# Side-chain changes in a nanobody against a Microbacterium Asp23/Gls24 protein

The target was an Asp23/Gls24 family envelope stress response protein from Microbacterium sp.: MSDLEPLARRVDDALRAVDGVVDVYAARPLAARVLRTTLDADAPLSAVTENTDGLTVEVSIGVTDASPSVDTARRAAIAVGEALGGTPASLTVRVSRVVRDAGAVGAGGVA

The starting binder was a nanobody (VHH): QVQLQESGGGLVQAGGSLRLSCAASGNIDSTYIMGWYRQAPGKEREFVAAISGRGRTYYADSVKGRFTISRDNAKNTVYLQMNSLKPEDTAVYYCASIHGDYWGQGTQVTVSS

In silico complex, binder last:
Amino acid sequence: MSDLEPLARRVDDALRAVDGVVDVYAARPLAARVLRTTLDADAPLSAVTENTDGLTVEVSIGVTDASPSVDTARRAAIAVGEALGGTPASLTVRVSRVVRDAGAVGAGGVA
Amino acid sequence: QVQLQESGGGLVQAGGSLRLSCAASGNIDSTYIMGWYRQAPGKEREFVAAISGRGRTYYADSVKGRFTISRDNAKNTVYLQMNSLKPEDTAVYYCASIHGDYWGQGTQVTVSS
Repeated sequence: MSDLEPLARRVDDALRAVDGVVDVYAARPLAARVLRTTLDADAPLSAVTENTDGLTVEVSIGVTDASPSVDTARRAAIAVGEALGGTPASLTVRVSRVVRDAGAVGAGGVA
Repeated sequence: QVQLQESGGGLVQAGGSLRLSCAASGNIDSTYIMGWYRQAPGKEREFVAAISGRGRTYYADSVKGRFTISRDNAKNTVYLQMNSLKPEDTAVYYCASIHGDYWGQGTQVTVSS
């Protein structure tokens, strides 16, 4: 079987670099994710699998409300495609959390 | 360490065929997805074809039906058979391993009209 964990880690890293993405979550069922996380701290959160229909990628992200979530998800999808080297894949991007952008309020708390 | 060496490029008339080879040296994992990419002058590098460790093949729409990727794991080599070549296929072709971000030096393919 192909070992796709290095590719899934590339996907995780690419997602973390997307403007507006604040976190990456496990894309797979909790039981499988917990086992992997417990045994390997480097286990990927995104899922990259190869099945009879081809390459499939599933990601779950948290985004800020500083931009429309659809725009951030689109940027995330582009970043995933680049991490796959342009290899055709079925991609599901789930926005699992939207957080208020607490961003720097001007003046740094002065009065 | 993985080193990739492309060969088989050249000049060919439109409608012709070429076969590119990518020999891998070092400890390349046979489960890695291997791919071919191309870059024409003034353009960004684009995906052409990939083959997984299971032997499943993937193609850009622009080359489907004309190009065939294959691998011979015993020889640690990936091939790209290019048929029905068109002038727009003119580019430097690169072999790459997606997993380890390894790239070859490229081989020139020129298709004359």

The site comprised target residues 3–10, a strand-and-loop segment from Glu50 to Leu55, and a helix end and loop from Ala83 to Pro88. Initially, the binder's CDR2 met the Glu50 segment, while its framework residues Tyr37 and Phe47 lay against target residues 85–88. Numbering is sequential along each chain and follows no antibody scheme.

All structures and binding effects were computed, so experiments might give different results. Each mutant was compared with the parent sequence, meaning the best design at that point.

## CDR2 and CDR1 around target Glu50 and Leu55

R54Y, in CDR2, was predicted to bind far worse. Binder Arg54 had only grazed target Glu50, yet the mutant could not be placed reliably. Losing a positive charge near that carboxylate may have mattered more than the sparse contact suggested.

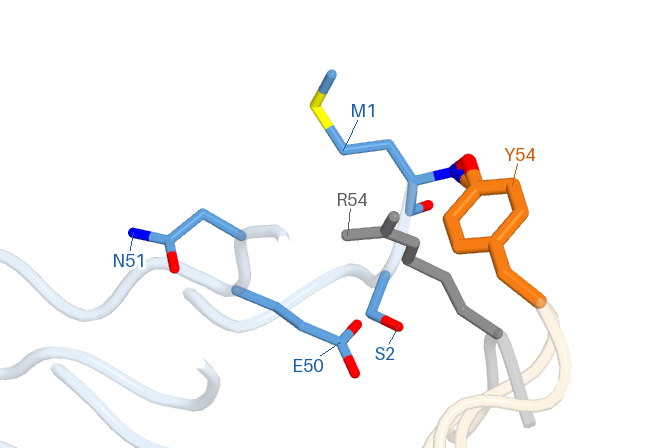
R54Y is shown with the old side chain gray, the new one orange, and target Met1, Ser2, Glu50 and Asn51 blue. Only one of the repeated predictions is pictured each time, with dashes for its possible hydrogen bonds; a bond that most other predictions lack is treated as absent in the text.

With S52G, also in CDR2, predicted affinity was lower. Binder Ser52 had hydrogen-bonded to target Glu50. Glycine has no hydroxyl and loosens the backbone, either of which could explain why no dependable pose emerged.

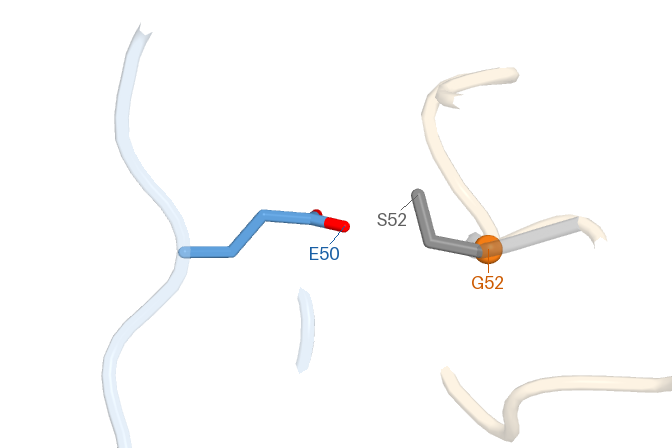
S52G is overlaid on the parent pose beside target Glu50.

The CDR2 change A50G was predicted to be damaging. Binder Ala50 had made only marginal contact with target Thr87, so the contacts did little to explain the result or the mutant's uncertain placement.

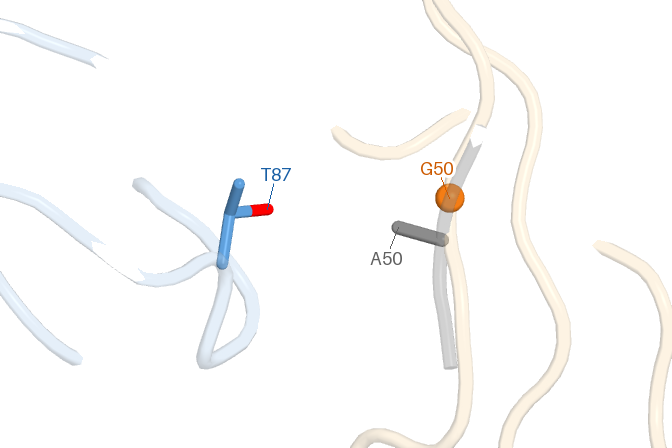
A50G is shown beside target Thr87.

I33F, in CDR1, was predicted to bind better and entered the parent sequence. Isoleucine had scarcely reached target Leu4 and Leu7, whereas phenylalanine rested against Leu7, Leu55 and Thr87, probably filling this largely nonpolar patch more fully. Binder Tyr32 also gained contact with target Asp3, and binder Arg54 formed a salt bridge with target Glu50, although binder Arg56 lost contact with target Gly54.

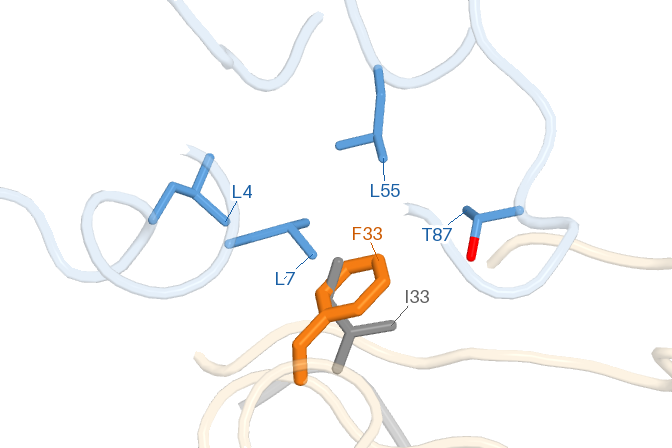
I33F is shown with target Leu4, Leu7, Leu55 and Thr87.

For Y58F, in CDR2, predicted affinity was much lower. Binder Tyr58 had hydrogen-bonded to target Glu50 while lying against Gly54, Leu55 and Thr87. Phenylalanine kept the ring but gave no reliable pose, pointing to a role for the hydroxyl.

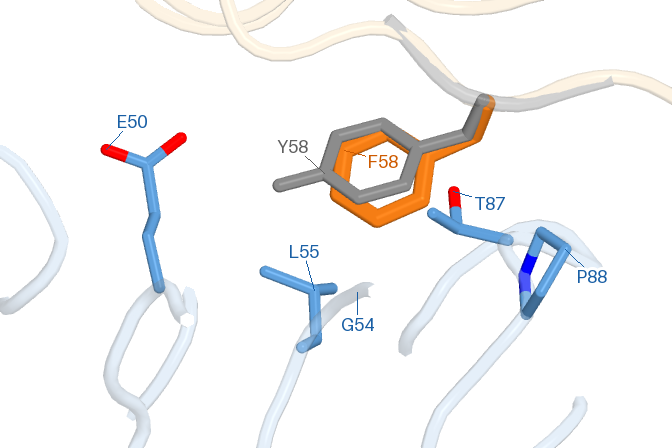
Y58F is overlaid on the parent pose with target Glu50, Gly54, Leu55, Thr87 and Pro88.

The mutant combining F33L, R54P and Y58H was predicted to bind far worse. It shrank the side chain facing target Leu7, removed the salt bridge to target Glu50 and replaced the tyrosine with a shorter ring. Its binding mode was unresolved, and no single change could be blamed.

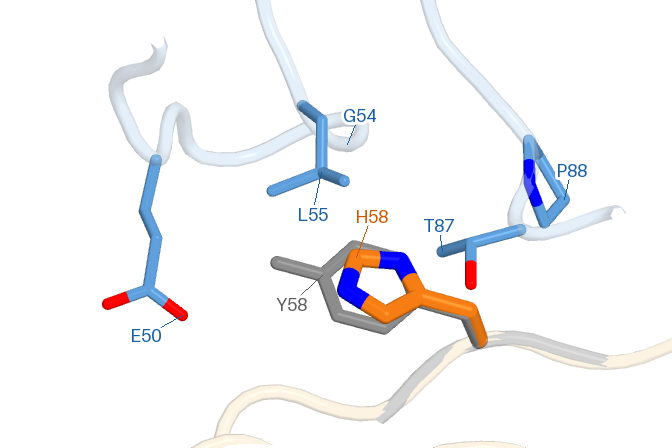
Y58H is overlaid on the parent pose near target Glu50, Leu55 and Thr87.

R54Q was predicted to be severely damaging. Glutamine is polar but neutral, so it could not reproduce the arginine's salt bridge with target Glu50. The complex became uncertain, as it had with tyrosine, suggesting a need for positive charge here.

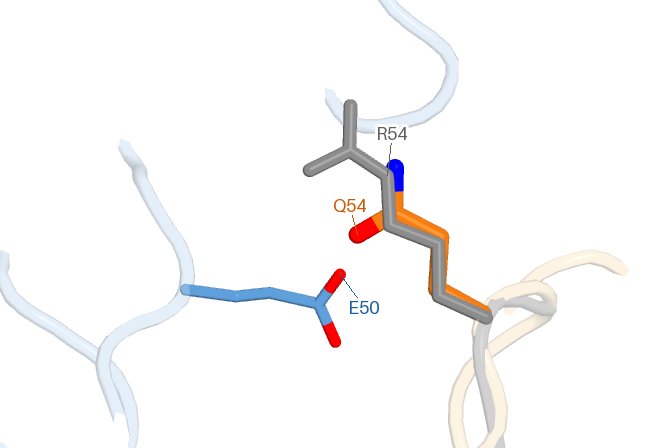
R54Q is overlaid on the parent pose beside target Glu50.

S52E gave a much lower predicted affinity. It replaced a hydrogen-bond donor to target Glu50 with a larger, negatively charged group. Repulsion and crowding were plausible causes, though there was no trustworthy pose to confirm them.

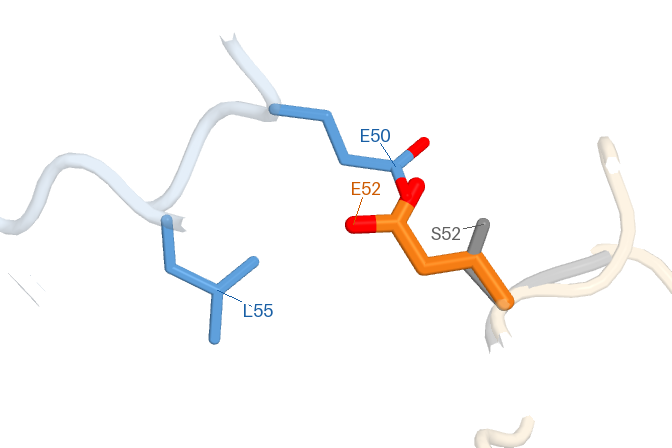
S52E is overlaid on the parent pose with target Glu50 and Leu55.

Together, F33W, Y58W and Y59V were predicted to bind far worse. Binder Phe33 and Tyr58 had both leaned on target Leu55 and Thr87, where two tryptophans may have been too bulky. Binder Tyr59, in CDR2, had only brushed target Pro88. The mutant had no clear placement, and the three effects could not be separated.

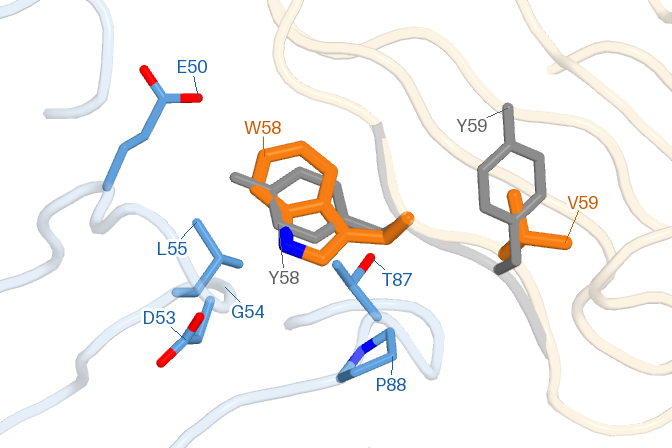
Y58W and Y59V are overlaid on the parent pose near target Glu50, Leu55, Thr87 and Pro88.

With S52N, predicted affinity was far lower. Asparagine can donate hydrogen bonds, as serine had to target Glu50, but it yielded no convincing complex. Its longer amide may have fitted poorly in a space suited to a hydroxyl.

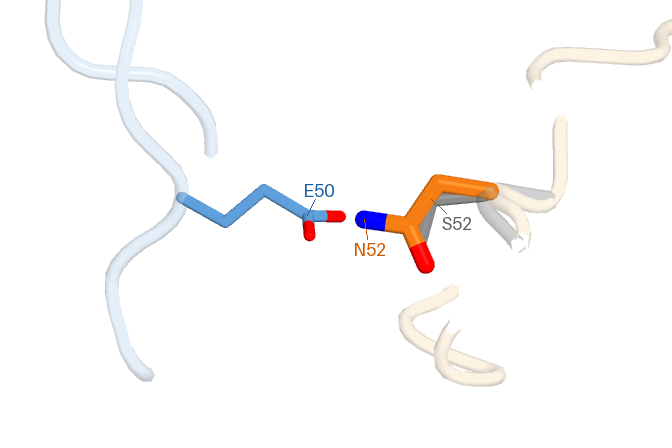
S52N is overlaid on the parent pose beside target Glu50.

## CDR3 at the target's first helix, and the CDR2 edge

H99A, in CDR3, was predicted to be advantageous and joined I33F in the parent sequence. Alanine kept histidine's contacts with target Pro6 and Leu7. Binder Phe33 now also reached target Leu4, and binder Arg54 gained a backbone hydrogen bond with target Asp3. The smaller side chain may have let the binder settle closer.

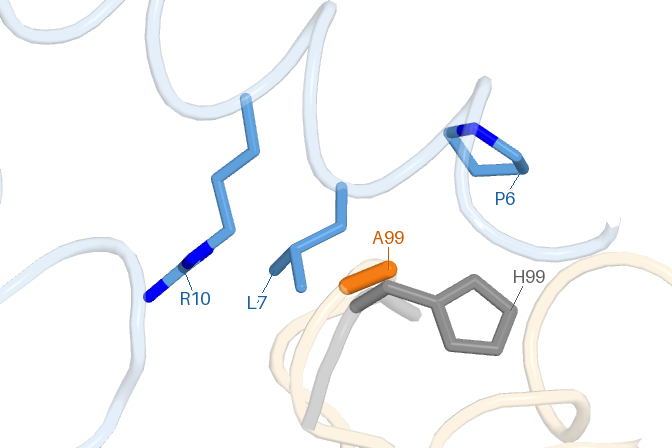
H99A is shown with target Pro6, Leu7 and Arg10.

The CDR2 mutant R56S was predicted to bind much worse. Binder Arg56 had lain along target Glu50 and Asn51, hydrogen-bonding to the Asn51 backbone. Serine was probably too short to span this edge, and the mutant's pose was poorly defined.

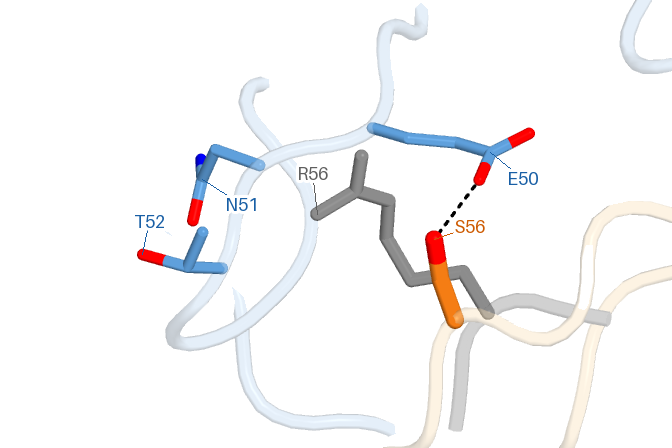
R56S is shown with target Glu50, Asn51 and Thr52.

Combining S52T with the CDR3 changes I98G and D101A was predicted to be highly damaging. Target Arg10 had been held by a backbone hydrogen bond with binder Ile98 and a salt bridge with binder Asp101. Losing the charge and loosening the loop could explain the lack of a settled pose, but these effects were not separated from that of threonine near target Glu50.

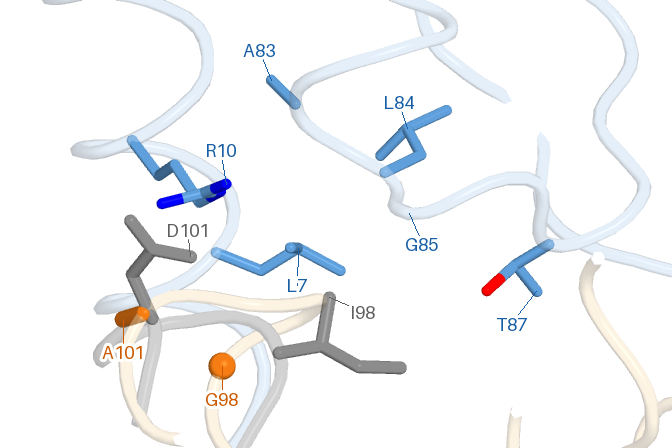
I98G and D101A are overlaid on the parent pose near target Leu7, Arg10 and Leu84.

For S52T, R56S and A99L together, predicted affinity was far lower. No reliable complex was obtained, as with R56S alone, which may have been enough to cause the loss. The effects of leucine beside target Pro6 and Leu7, and of threonine beside target Glu50, remained unknown.

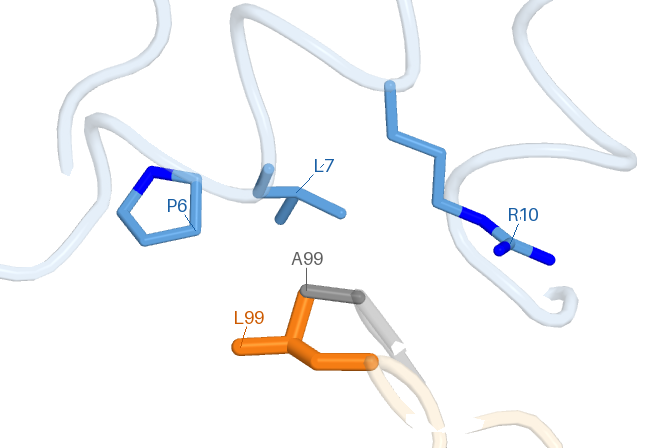
A99L is shown with target Pro6, Leu7 and Arg10.

The mutant carrying I28T, S52T and I98Q was predicted to bind better, and all three changes were carried forward. Binder Thr52 kept the hydrogen bond to target Glu50 and added packing against it. Binder Gln98 contacted target Pro6 in place of isoleucine's backbone bond with Arg10, while position 28, in CDR1, made no steady contact before or after.

Elsewhere, binder Tyr32 gained packing against target Leu4 and Glu50 and a hydrogen bond to Glu50. Hydrogen bonds were lost between binder Tyr37 and target Gly85, and from binder Gly53 and Arg54 to target Asp3. Closer enclosure of Glu50 may have outweighed these losses, although no one change could be credited.

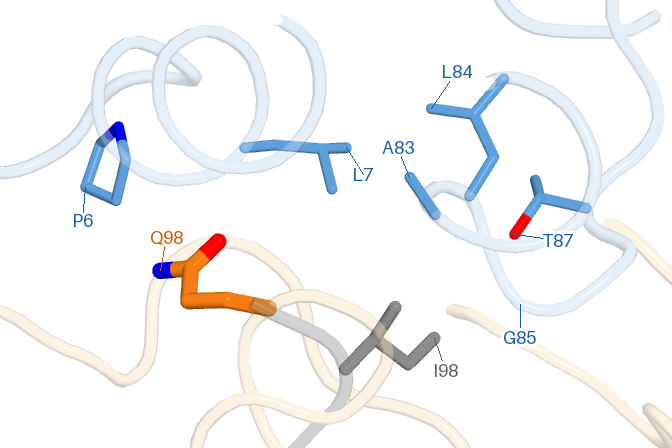
I98Q is shown with target Pro6, Leu7, Ala83, Leu84, Gly85 and Thr87.

## CDR1 and CDR2 between target Asp3 and Glu50

Y32S, in CDR1, lowered predicted affinity. Tyrosine had spanned target Asp3, Leu4 and Glu50, whereas serine reached only Asp3, hydrogen-bonding to its backbone. Binder Phe33 lost contact with target Leu4 and Leu55. Binder Gly53 regained its bond with target Asp3, and binder Arg56 traded packing against target Asn51 for a bond to its backbone, but these gains apparently did not replace the lost aromatic contacts.

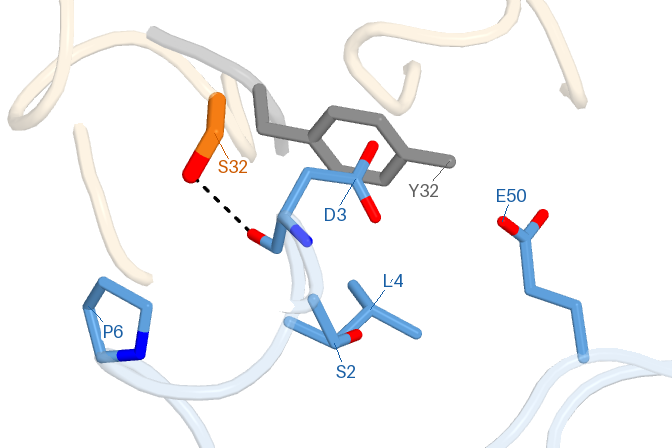
Y32S is shown with target Ser2, Asp3, Leu4, Pro6 and Glu50.

The combination of Y32R, R54Y and D101Y was predicted to be very damaging. It replaced two neighbours of target Glu50 and removed the salt bridge to target Arg10, leaving the binding mode in doubt. R54Y had already fared badly alone, so the cost of the other changes was unclear.

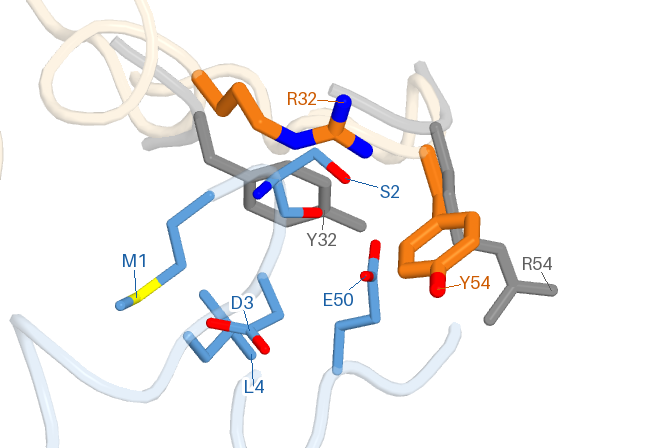
Y32R and R54Y are overlaid on the parent pose near target Asp3, Leu4 and Glu50.

R54K was predicted to be tolerated, with affinity about unchanged, and the parent sequence kept its arginine. Arginine had rested against target Glu50, while lysine only skimmed Asp3 and Glu50. Set beside the glutamine and tyrosine results, this suggested that charge mattered more here than close packing.

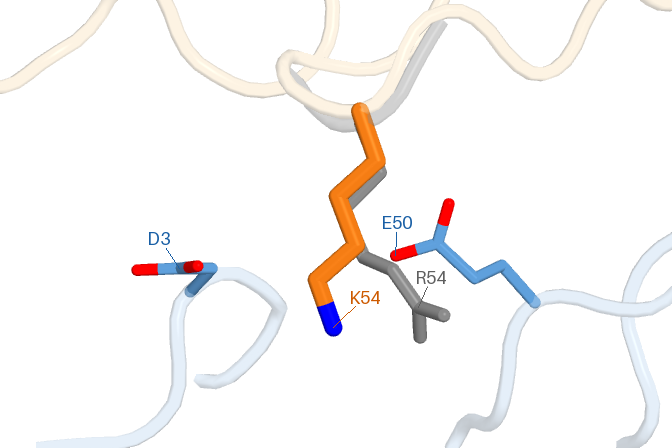
R54K is shown with target Asp3 and Glu50.

## The whole interface

The best design carried I28T, I33F, S52T, I98Q and H99A. It was predicted to bind far better than the starting nanobody, and its interface was modelled with confidence.

Its sequence was: QVQLQESGGGLVQAGGSLRLSCAASGNTDSTYFMGWYRQAPGKEREFVAAITGRGRTYYADSVKGRFTISRDNAKNTVYLQMNSLKPEDTAVYYCASQAGDYWGQGTQVTVSS

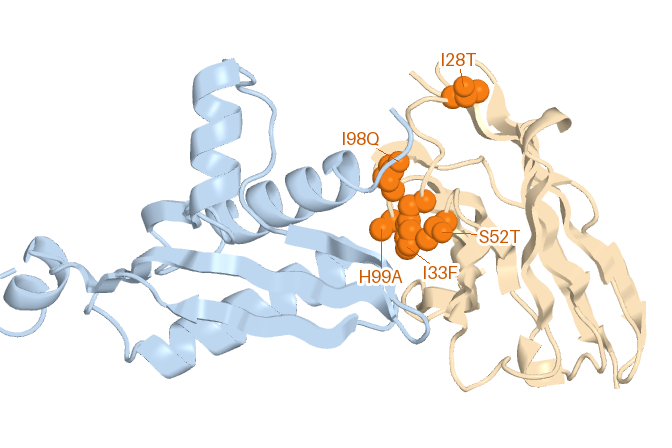
The final complex is shown with the target pale blue, the binder pale orange, and side chains that differ from the start as orange spheres.

The predictions favored surrounding target Glu50 with a small hydroxyl side chain at binder position 52, a positive charge at 54, a long arginine at 56 and a tyrosine at 32. They also favored tyrosine over phenylalanine at binder position 58, which in the final model hydrogen-bonded to the backbone of target Asn51 rather than to Glu50. Binder Phe33 covered the patch formed by target Leu4, Leu7, Leu55 and Thr87, while framework Tyr37 and Phe47 covered target residues 85–88. In CDR3, the small Ala99 finally lay against target Leu84 and made a backbone hydrogen bond with target Arg10. Binder Asp101 paired with that arginine, and binder Gln98 met target Pro6.

The predictions argued against glycine at binder positions 50 and 52, an acid or amide at 52, a neutral residue at 54, serine at 32 or 56, and loss of the hydroxyl at 58. Tryptophans at 33 and 58 and replacement of Asp101 were also disfavored, but on weaker evidence, because they were tried only alongside other changes.